Q: Which surface of the target, a DUF6881 domain-containing protein from Naumannella halotolerans, does this antibody Fv cover?

Target: MAKANHYIRVRWIHEYEELPVELYSELDSQGWELRKVEVFAGGRSQAADAYGGAGDTRLGGEPVLPIDEIALDPQFKPEFVDRREFEDAWRCARRSVARWAS

Starting design: VH: QVQLVQSGAEVKKPGASVKVSCKASGYNVYRLLLHWVRQAPGQRLEWMGWILLGAAGTKYSQKFQGRVTITRDTSASTAYMELSSLRSEDTAVYYCAGRDLESFYKRGKLYWGQGTLVTVSS VL: DIQMTQSPSTLSASVGDRVTITCRASQSVVRSLAWYQQKPGKAPKLLIYDASSLQSGVPSRFSGSGSGTEFTLTISSLQPDDFATYYCQQSLGFTLTFGQGTKVEIK

A model of the two together, with the target as the first chain:
Amino acid sequence: MAKANHYIRVRWIHEYEELPVELYSELDSQGWELRKVEVFAGGRSQAADAYGGAGDTRLGGEPVLPIDEIALDPQFKPEFVDRREFEDAWRCARRSVARWAS
Amino acid sequence: QVQLVQSGAEVKKPGASVKVSCKASGYNVYRLLLHWVRQAPGQRLEWMGWILLGAAGTKYSQKFQGRVTITRDTSASTAYMELSSLRSEDTAVYYCAGRDLESFYKRGKLYWGQGTLVTVSS
Amino acid sequence: DIQMTQSPSTLSASVGDRVTITCRASQSVVRSLAWYQQKPGKAPKLLIYDASSLQSGVPSRFSGSGSGTEFTLTISSLQPDDFATYYCQQSLGFTLTFGQGTKVEIK
């Protein structure tokens, strides 16, 4: 495995407040989620990793599809992002988790 | 990975109501989109509506709007479908069928309940 | 409002035949298409999901193909257990629509 992990952001087009509107995923070379951030309407966010997650946010139980296959569904607008963009979302969600969990 | 268990068969008279339950268990039931469908004898599968099991969203088929109410008990991971003003034409097997919304970019397969026979006769 | 149309409505075949069933969507459902087998008095049994993915425990003689608006279920060599009604079903986003079914009968 010559490549490091990669990072995606998926906008999810829907009208339900209880579902995330953006998802950030840290993926291994096989597409397994290592970390995930869900962003909801209004800006709150929740994080998950191998040990669990805040609220309803959890890592998927199957590999994430290649980005070009995700894009075929008009509900989703995926794009690659760099590690820094992911880490910013992760840090923001971790601060938000402490507030929600208490 | 998700299991759906429905309540037992019912016999009803015309004009009555029926309420069928669907209990979900397994991974990530918080993100389950639960559909209700029915199949009358010799007929195709017919969509009635859906509910988000972990949220407040519902939607109903136009055909059943006004007669069907889909609700949930969040603490029991259970959805209910109530059909009122029953007629003999409502005799059918009623199914709940769930899709894990978290897997929608990994594929959404439906998990089916075992079905509930509702017989409407005088 | 996505309509799913199957063809043919009824198909007569013999054991060993290659059987092909077509499902057409009124608008693109991408790959959100499943195939089910149903026998009288039984719940539908999932065969194929995501257009071409074989469900665990389903014999490899079943295969699915297609994307967008046109999809095909193929049974490479029909077996006695395969005489049944087959349904396609789309689940794009929050919608769910079924085809009218294709009855596969013994010739």

A: It covers a hydrophobic patch including target W12, Y16, L19, V64 and F76, bordered by K36 and acidic residues such as E38, D56 and E62. Numbering is sequential along each chain. All structures and binding changes here are predicted, not measured. Each mutant is built on and compared with the reference, the best design so far.

Q: Is binding lost with light-chain F94→Y?

A: Yes, predicted binding declines. Phenylalanine lies against target W12, Y16 and L19, while tyrosine keeps only Y16. In this setting, the hydroxyl may displace the ring.

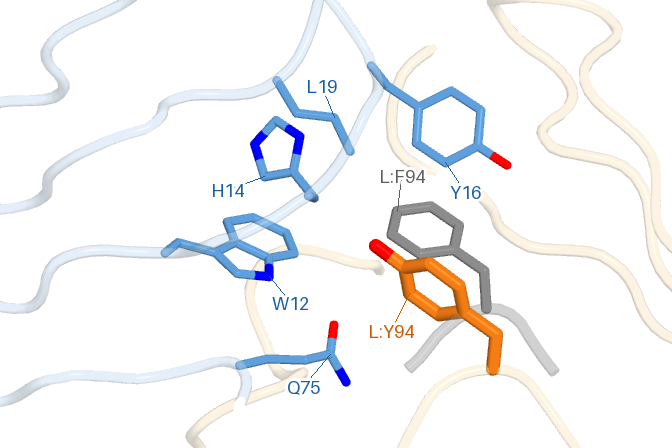
Light-chain F94→Y near target W12, Y16 and L19, with the old side chain gray, the new orange and target residues blue. Throughout, dashed lines are the polar contacts of just the one model drawn; a bond that most other predictions lack is treated as absent in the text.

Q: Do heavy-chain R31→S and light-chain L92→V damage binding?

A: They don't; modelled binding is stable, and the reference stays. Serine gives up the salt bridge to target E38, and valine loses a glancing contact with target D73. That bridge appears dispensable here.

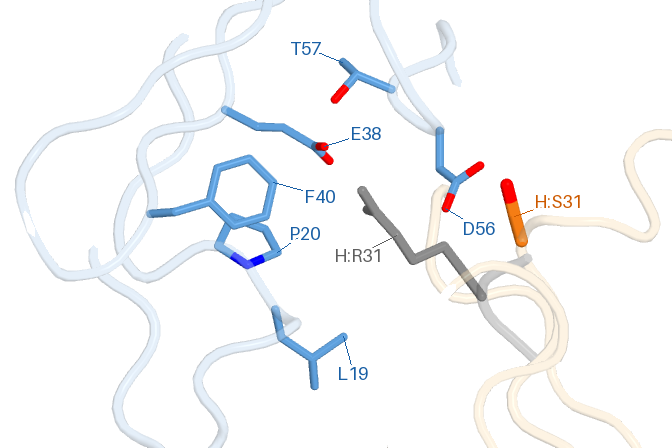
Heavy-chain R31→S near target E38 and D56.

Q: How does the mutant with heavy-chain Y30→N, R31→G, E102→D and F104→M stack up?

A: Behind the reference in predicted binding. Asparagine and glycine largely release target D56 and E38, a plausible cost, though no edit is isolated. Aspartate still pairs with target K36, and methionine still covers target W12 and F76.

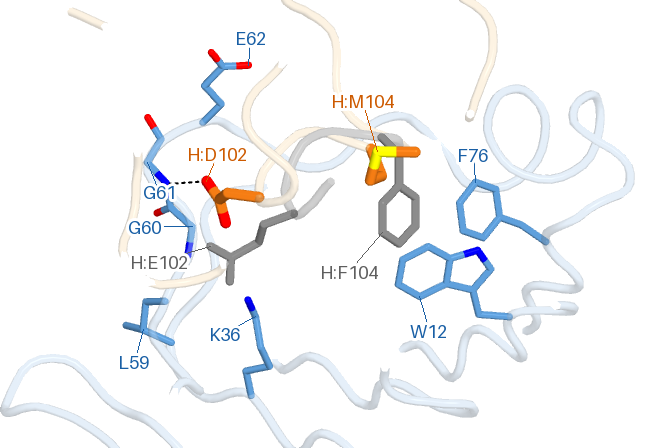
Heavy-chain E102→D and F104→M near target W12, K36 and F76.

Q: Do heavy-chain Y30→I, R31→I and W50→T with light-chain V30→Y disrupt association?

A: Yes, severely, by prediction. The original residues touch target D56, E38, Y16 and L72, but the mutant cannot be placed reliably, so its contacts offer no explanation.

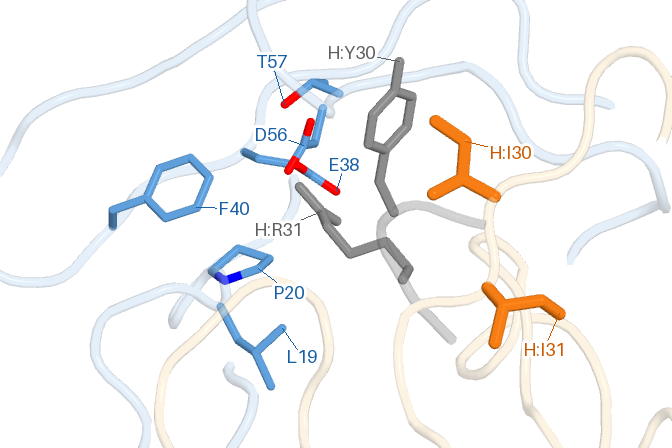
Heavy-chain Y30→I and R31→I, overlaid on the reference pose, near target E38 and D56.

Q: Could heavy-chain L52→K, F104→L, Y105→F and R107→N boost binding?

A: No, they are expected to reduce it. Lysine gains a salt bridge to target D56, but leucine loses target F76, phenylalanine shifts off target L23 and V64, and asparagine drops the bridge to target E69. The losses may outweigh the gain.

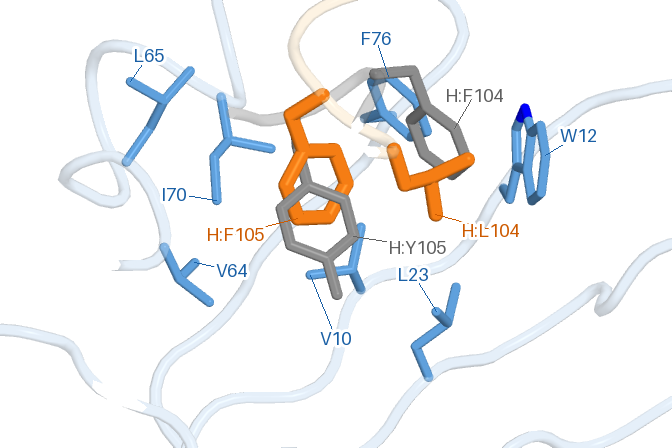
Heavy-chain F104→L and Y105→F near target W12, V64 and F76.

Q: Is binding lost with heavy-chain R31→H and A55→T?

A: Yes, computed binding declines. Histidine trades the target E38 salt bridge for a hydrogen bond to the D56 backbone, while threonine stays against target E18. The serine mutant tolerates losing that bridge, so this alone is no explanation.

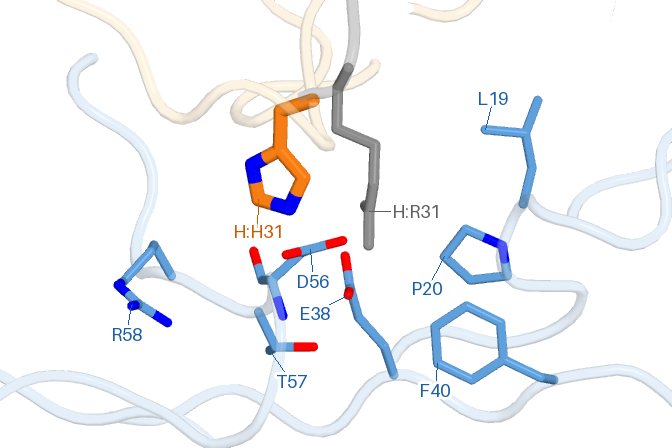
Heavy-chain R31→H near target E38 and D56.

Q: Do heavy-chain E102→D and K106→R damage binding?

A: They don't; predicted binding improves, and this becomes the reference. Aspartate keeps the salt bridge to target K36. Arginine keeps the one to target E33, adds contact with G60 and P63, and hydrogen-bonds to the E62 backbone. Its broad guanidinium group may suit this loop, though either edit could contribute.

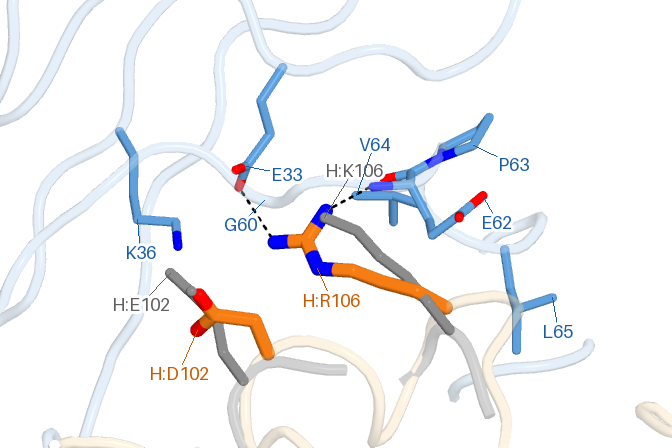
Heavy-chain E102→D and K106→R near target E33, K36 and E62.

Q: How does heavy-chain F104→P compare?

A: It comes out ahead in predicted binding and is carried forward. Proline still meets target W12 and F76. Elsewhere, hydrogen bonds form with target D56 and K36, while one to L65 and the salt bridges to K36 and E33 disappear. Proline's restricted backbone may favor a better-fitting loop shape.

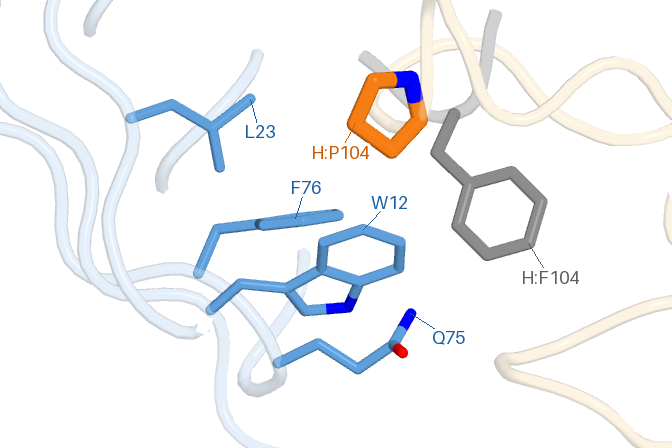
Heavy-chain F104→P near target W12 and F76.

Q: Does heavy-chain K109→R disrupt association?

A: No, modelled association is essentially unaffected, and the edit is not kept. Lysine has no lasting contact, whereas arginine pairs with target E62. The cost of shedding water may offset that attraction.

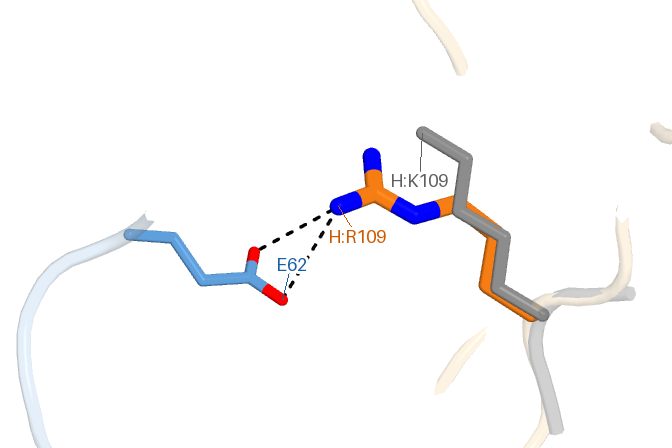
Heavy-chain K109→R near target E62.

Q: Could heavy-chain Y27→L and P104→Y with light-chain L92→N and G93→L boost binding?

A: No, predicted binding falls sharply. Heavy-chain L27 loses target R58 and L59, and neighboring heavy-chain N28 also lets go. The new tyrosine hydrogen-bonds to target K36 and E38, and light-chain L93 reaches target W12, but these may not repay the lost contacts and proline's rigidity.

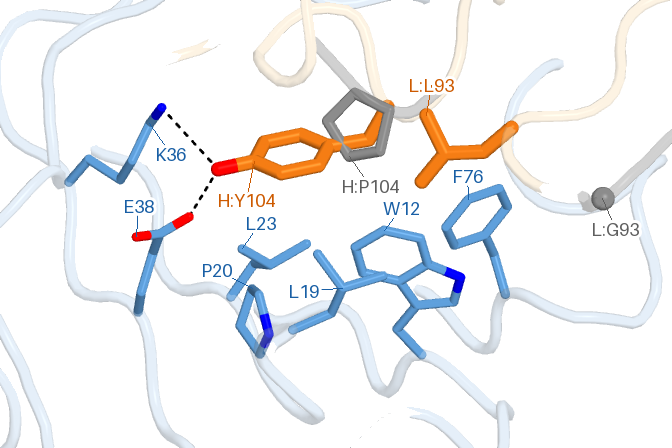
Heavy-chain P104→Y and light-chain G93→L near target W12, K36 and E38.

Q: Is binding lost with heavy-chain N28→Y, L101→F, Y105→L and R107→Q?

A: Yes, computed binding declines steeply. Tyrosine loses target D56 and R58, and glutamine gives up a salt bridge to target D73. Phenylalanine and leucine retain their hydrophobic partners, so the polar losses are suspects, although the fit may also suffer.

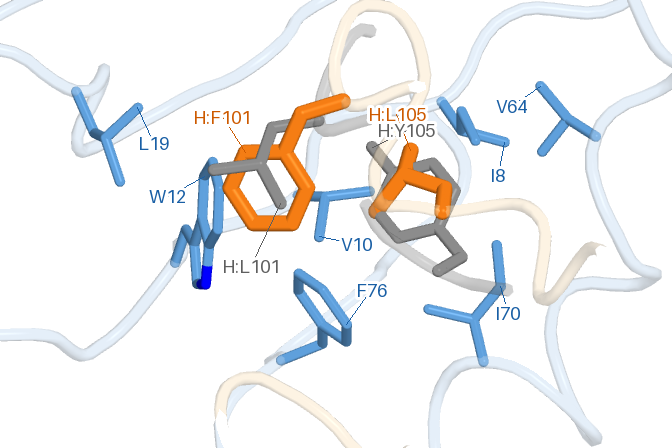
Heavy-chain L101→F and Y105→L near target W12, L19, V64 and I70.

Q: Does light-chain F94→Y damage binding in the current reference?

A: It doesn't; predicted binding is stable, and the reference stands. The ring trades its packing against target W12, Y16 and L19 for hydrogen bonds to W12 and Q75. The hydroxyl now has partners, which may explain why the same edit fares differently.

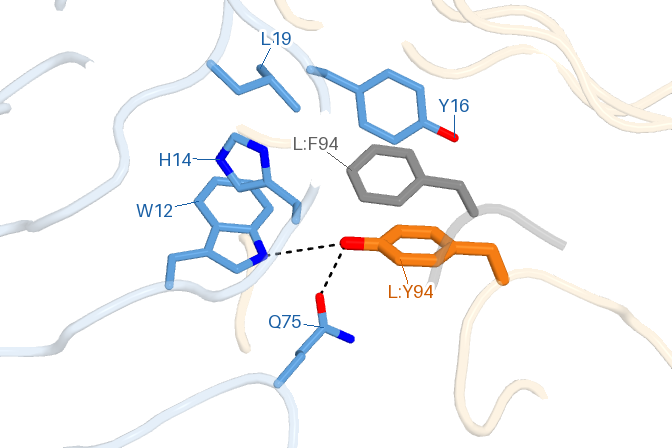
Light-chain F94→Y near target W12 and Q75.

Q: How does heavy-chain S103→T stack up?

A: Roughly level in the prediction, so serine stays. Serine only grazes target G60 to E62, while threonine hydrogen-bonds to target E33 and K36. Heavy-chain R107 loses its bridge to target D73, perhaps cancelling the gain.

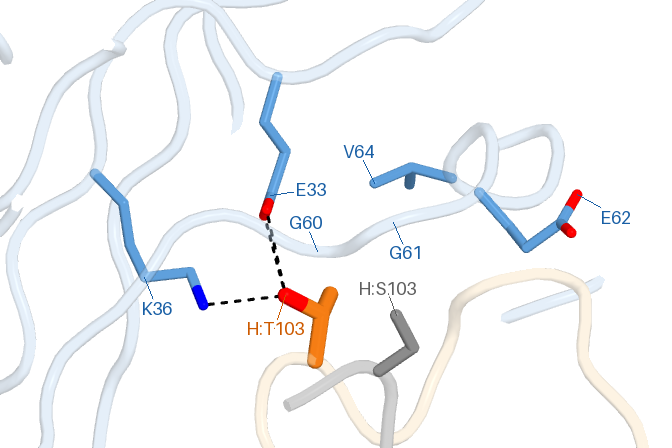
Heavy-chain S103→T near target E33 and K36.

Q: Do heavy-chain Y30→R and G57→L with light-chain S32→Y and G93→L disrupt association?

A: No, predicted association is promoted, and all four enter the reference. Each position previously offers little side-chain contact. Now arginine pairs with target D56, and tyrosine hydrogen-bonds to target D73. Heavy-chain L57 rests on target Y16 and E18, and light-chain L93 on target W12, Q75 and F76. Wider coverage probably helps, but no single edit can take the credit.

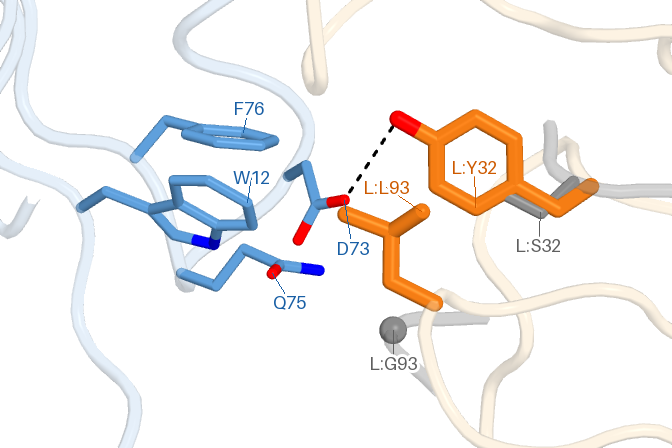
Light-chain S32→Y and G93→L near target W12, D73, Q75 and F76.

Q: Could heavy-chain L57→S and R106→Q boost binding?

A: No, it is expected to stay level, and neither is kept. Serine replaces leucine's packing with a hydrogen bond to target E18. Glutamine replaces a salt bridge to target E62 with a hydrogen bond to its backbone. These exchanges may roughly balance.

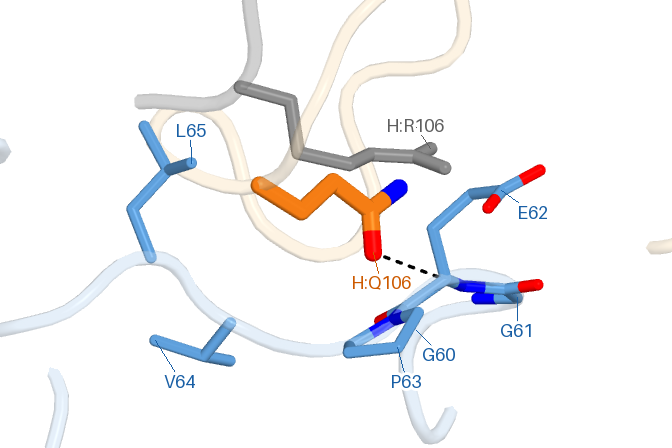
Heavy-chain R106→Q near target E62 and V64.

Q: Is binding lost with heavy-chain Y105→H and light-chain R31→Y?

A: No, modelled binding is preserved, leaving the reference unchanged. Histidine keeps target V64 but loses V10, I70 and F76. The new tyrosine settles against target L72, which arginine only brushes, and may compensate.

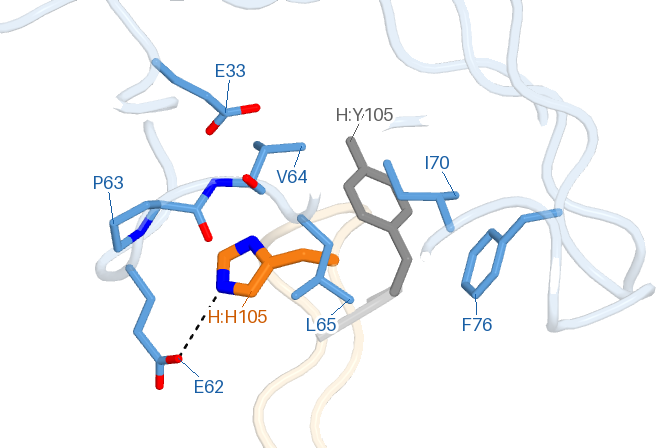
Heavy-chain Y105→H near target V64, I70 and F76.

Q: Do heavy-chain D102→E and S103→D with light-chain L93→R and F94→L damage binding?

A: They do; predicted binding suffers. Glutamate forms a salt bridge with target K36, and the new aspartate skims target P63. Both light-chain positions lose their packing around target W12, a likely source of the decline.

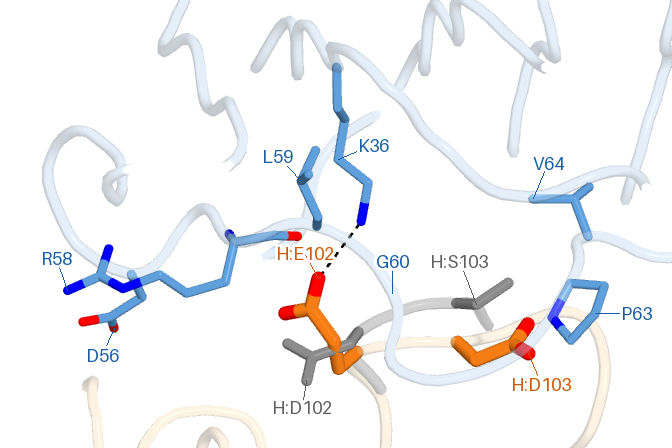
Heavy-chain D102→E and S103→D near target K36, R58 and P63.

Q: How does the mutant with heavy-chain N28→S and R31→Y compare?

A: Far behind in predicted binding. Serine loses the hydrogen bond to the target D56 backbone, and tyrosine reduces the target E38 salt bridge to a hydrogen bond. Heavy-chain Y27 also leaves target R58 and L59, suggesting that the hold on this whole loop loosens.

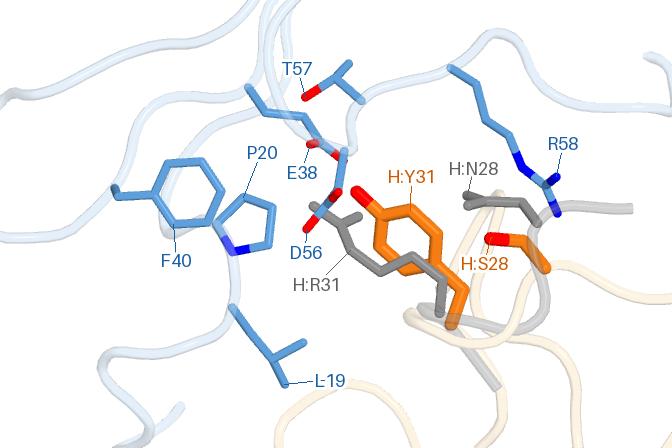
Heavy-chain N28→S and R31→Y near target E38, D56 and R58.

Q: Which design is best overall?

A: The one carrying heavy-chain Y30→R, G57→L, E102→D, F104→P and K106→R with light-chain S32→Y and G93→L. It is predicted to bind far better than the start, with a confidently modelled interface.

Final design: VH: QVQLVQSGAEVKKPGASVKVSCKASGYNVRRLLLHWVRQAPGQRLEWMGWILLGAALTKYSQKFQGRVTITRDTSASTAYMELSSLRSEDTAVYYCAGRDLDSPYRRGKLYWGQGTLVTVSS VL: DIQMTQSPSTLSASVGDRVTITCRASQSVVRYLAWYQQKPGKAPKLLIYDASSLQSGVPSRFSGSGSGTEFTLTISSLQPDDFATYYCQQSLLFTLTFGQGTKVEIK

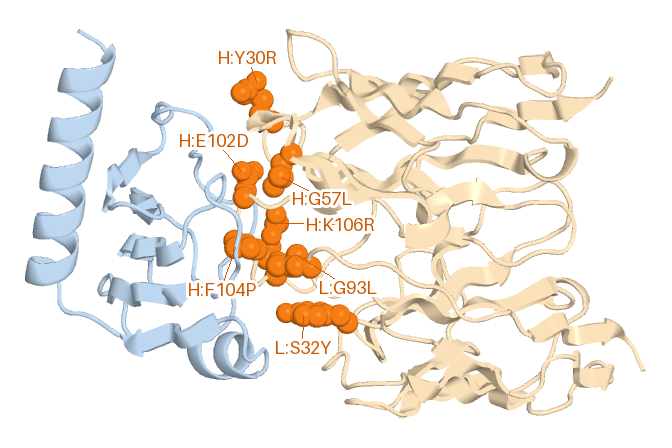
The final complex, with the target pale blue, the binder pale orange and side chains that differ from the start as orange spheres.

Q: What does this target want from a binder?

A: The predictions favor nonpolar cover over target W12, Y16, L19 and F76, supplied by heavy-chain L101 and P104 and light-chain L93 and F94. Only the proline shows a gain as a lone edit. Heavy-chain Y105 extends that cover, though histidine is tolerated alongside light-chain Y31.

Around the patch, they favor hydrogen bonds from heavy-chain Y27 and N28 to the backbone of the target's D56 to L59 loop. Acidic target residues suit positive or hydrogen-bonding partners: heavy-chain R30, R31 and R106, and light-chain Y32.

They disfavor replacing heavy-chain Y27 or N28, since every mutant doing so falls far behind, although each carries other edits. Adding charge or trimming side chains at light-chain 93 and 94 also looks risky, and an extra salt bridge or hydrogen bond need not improve predicted binding.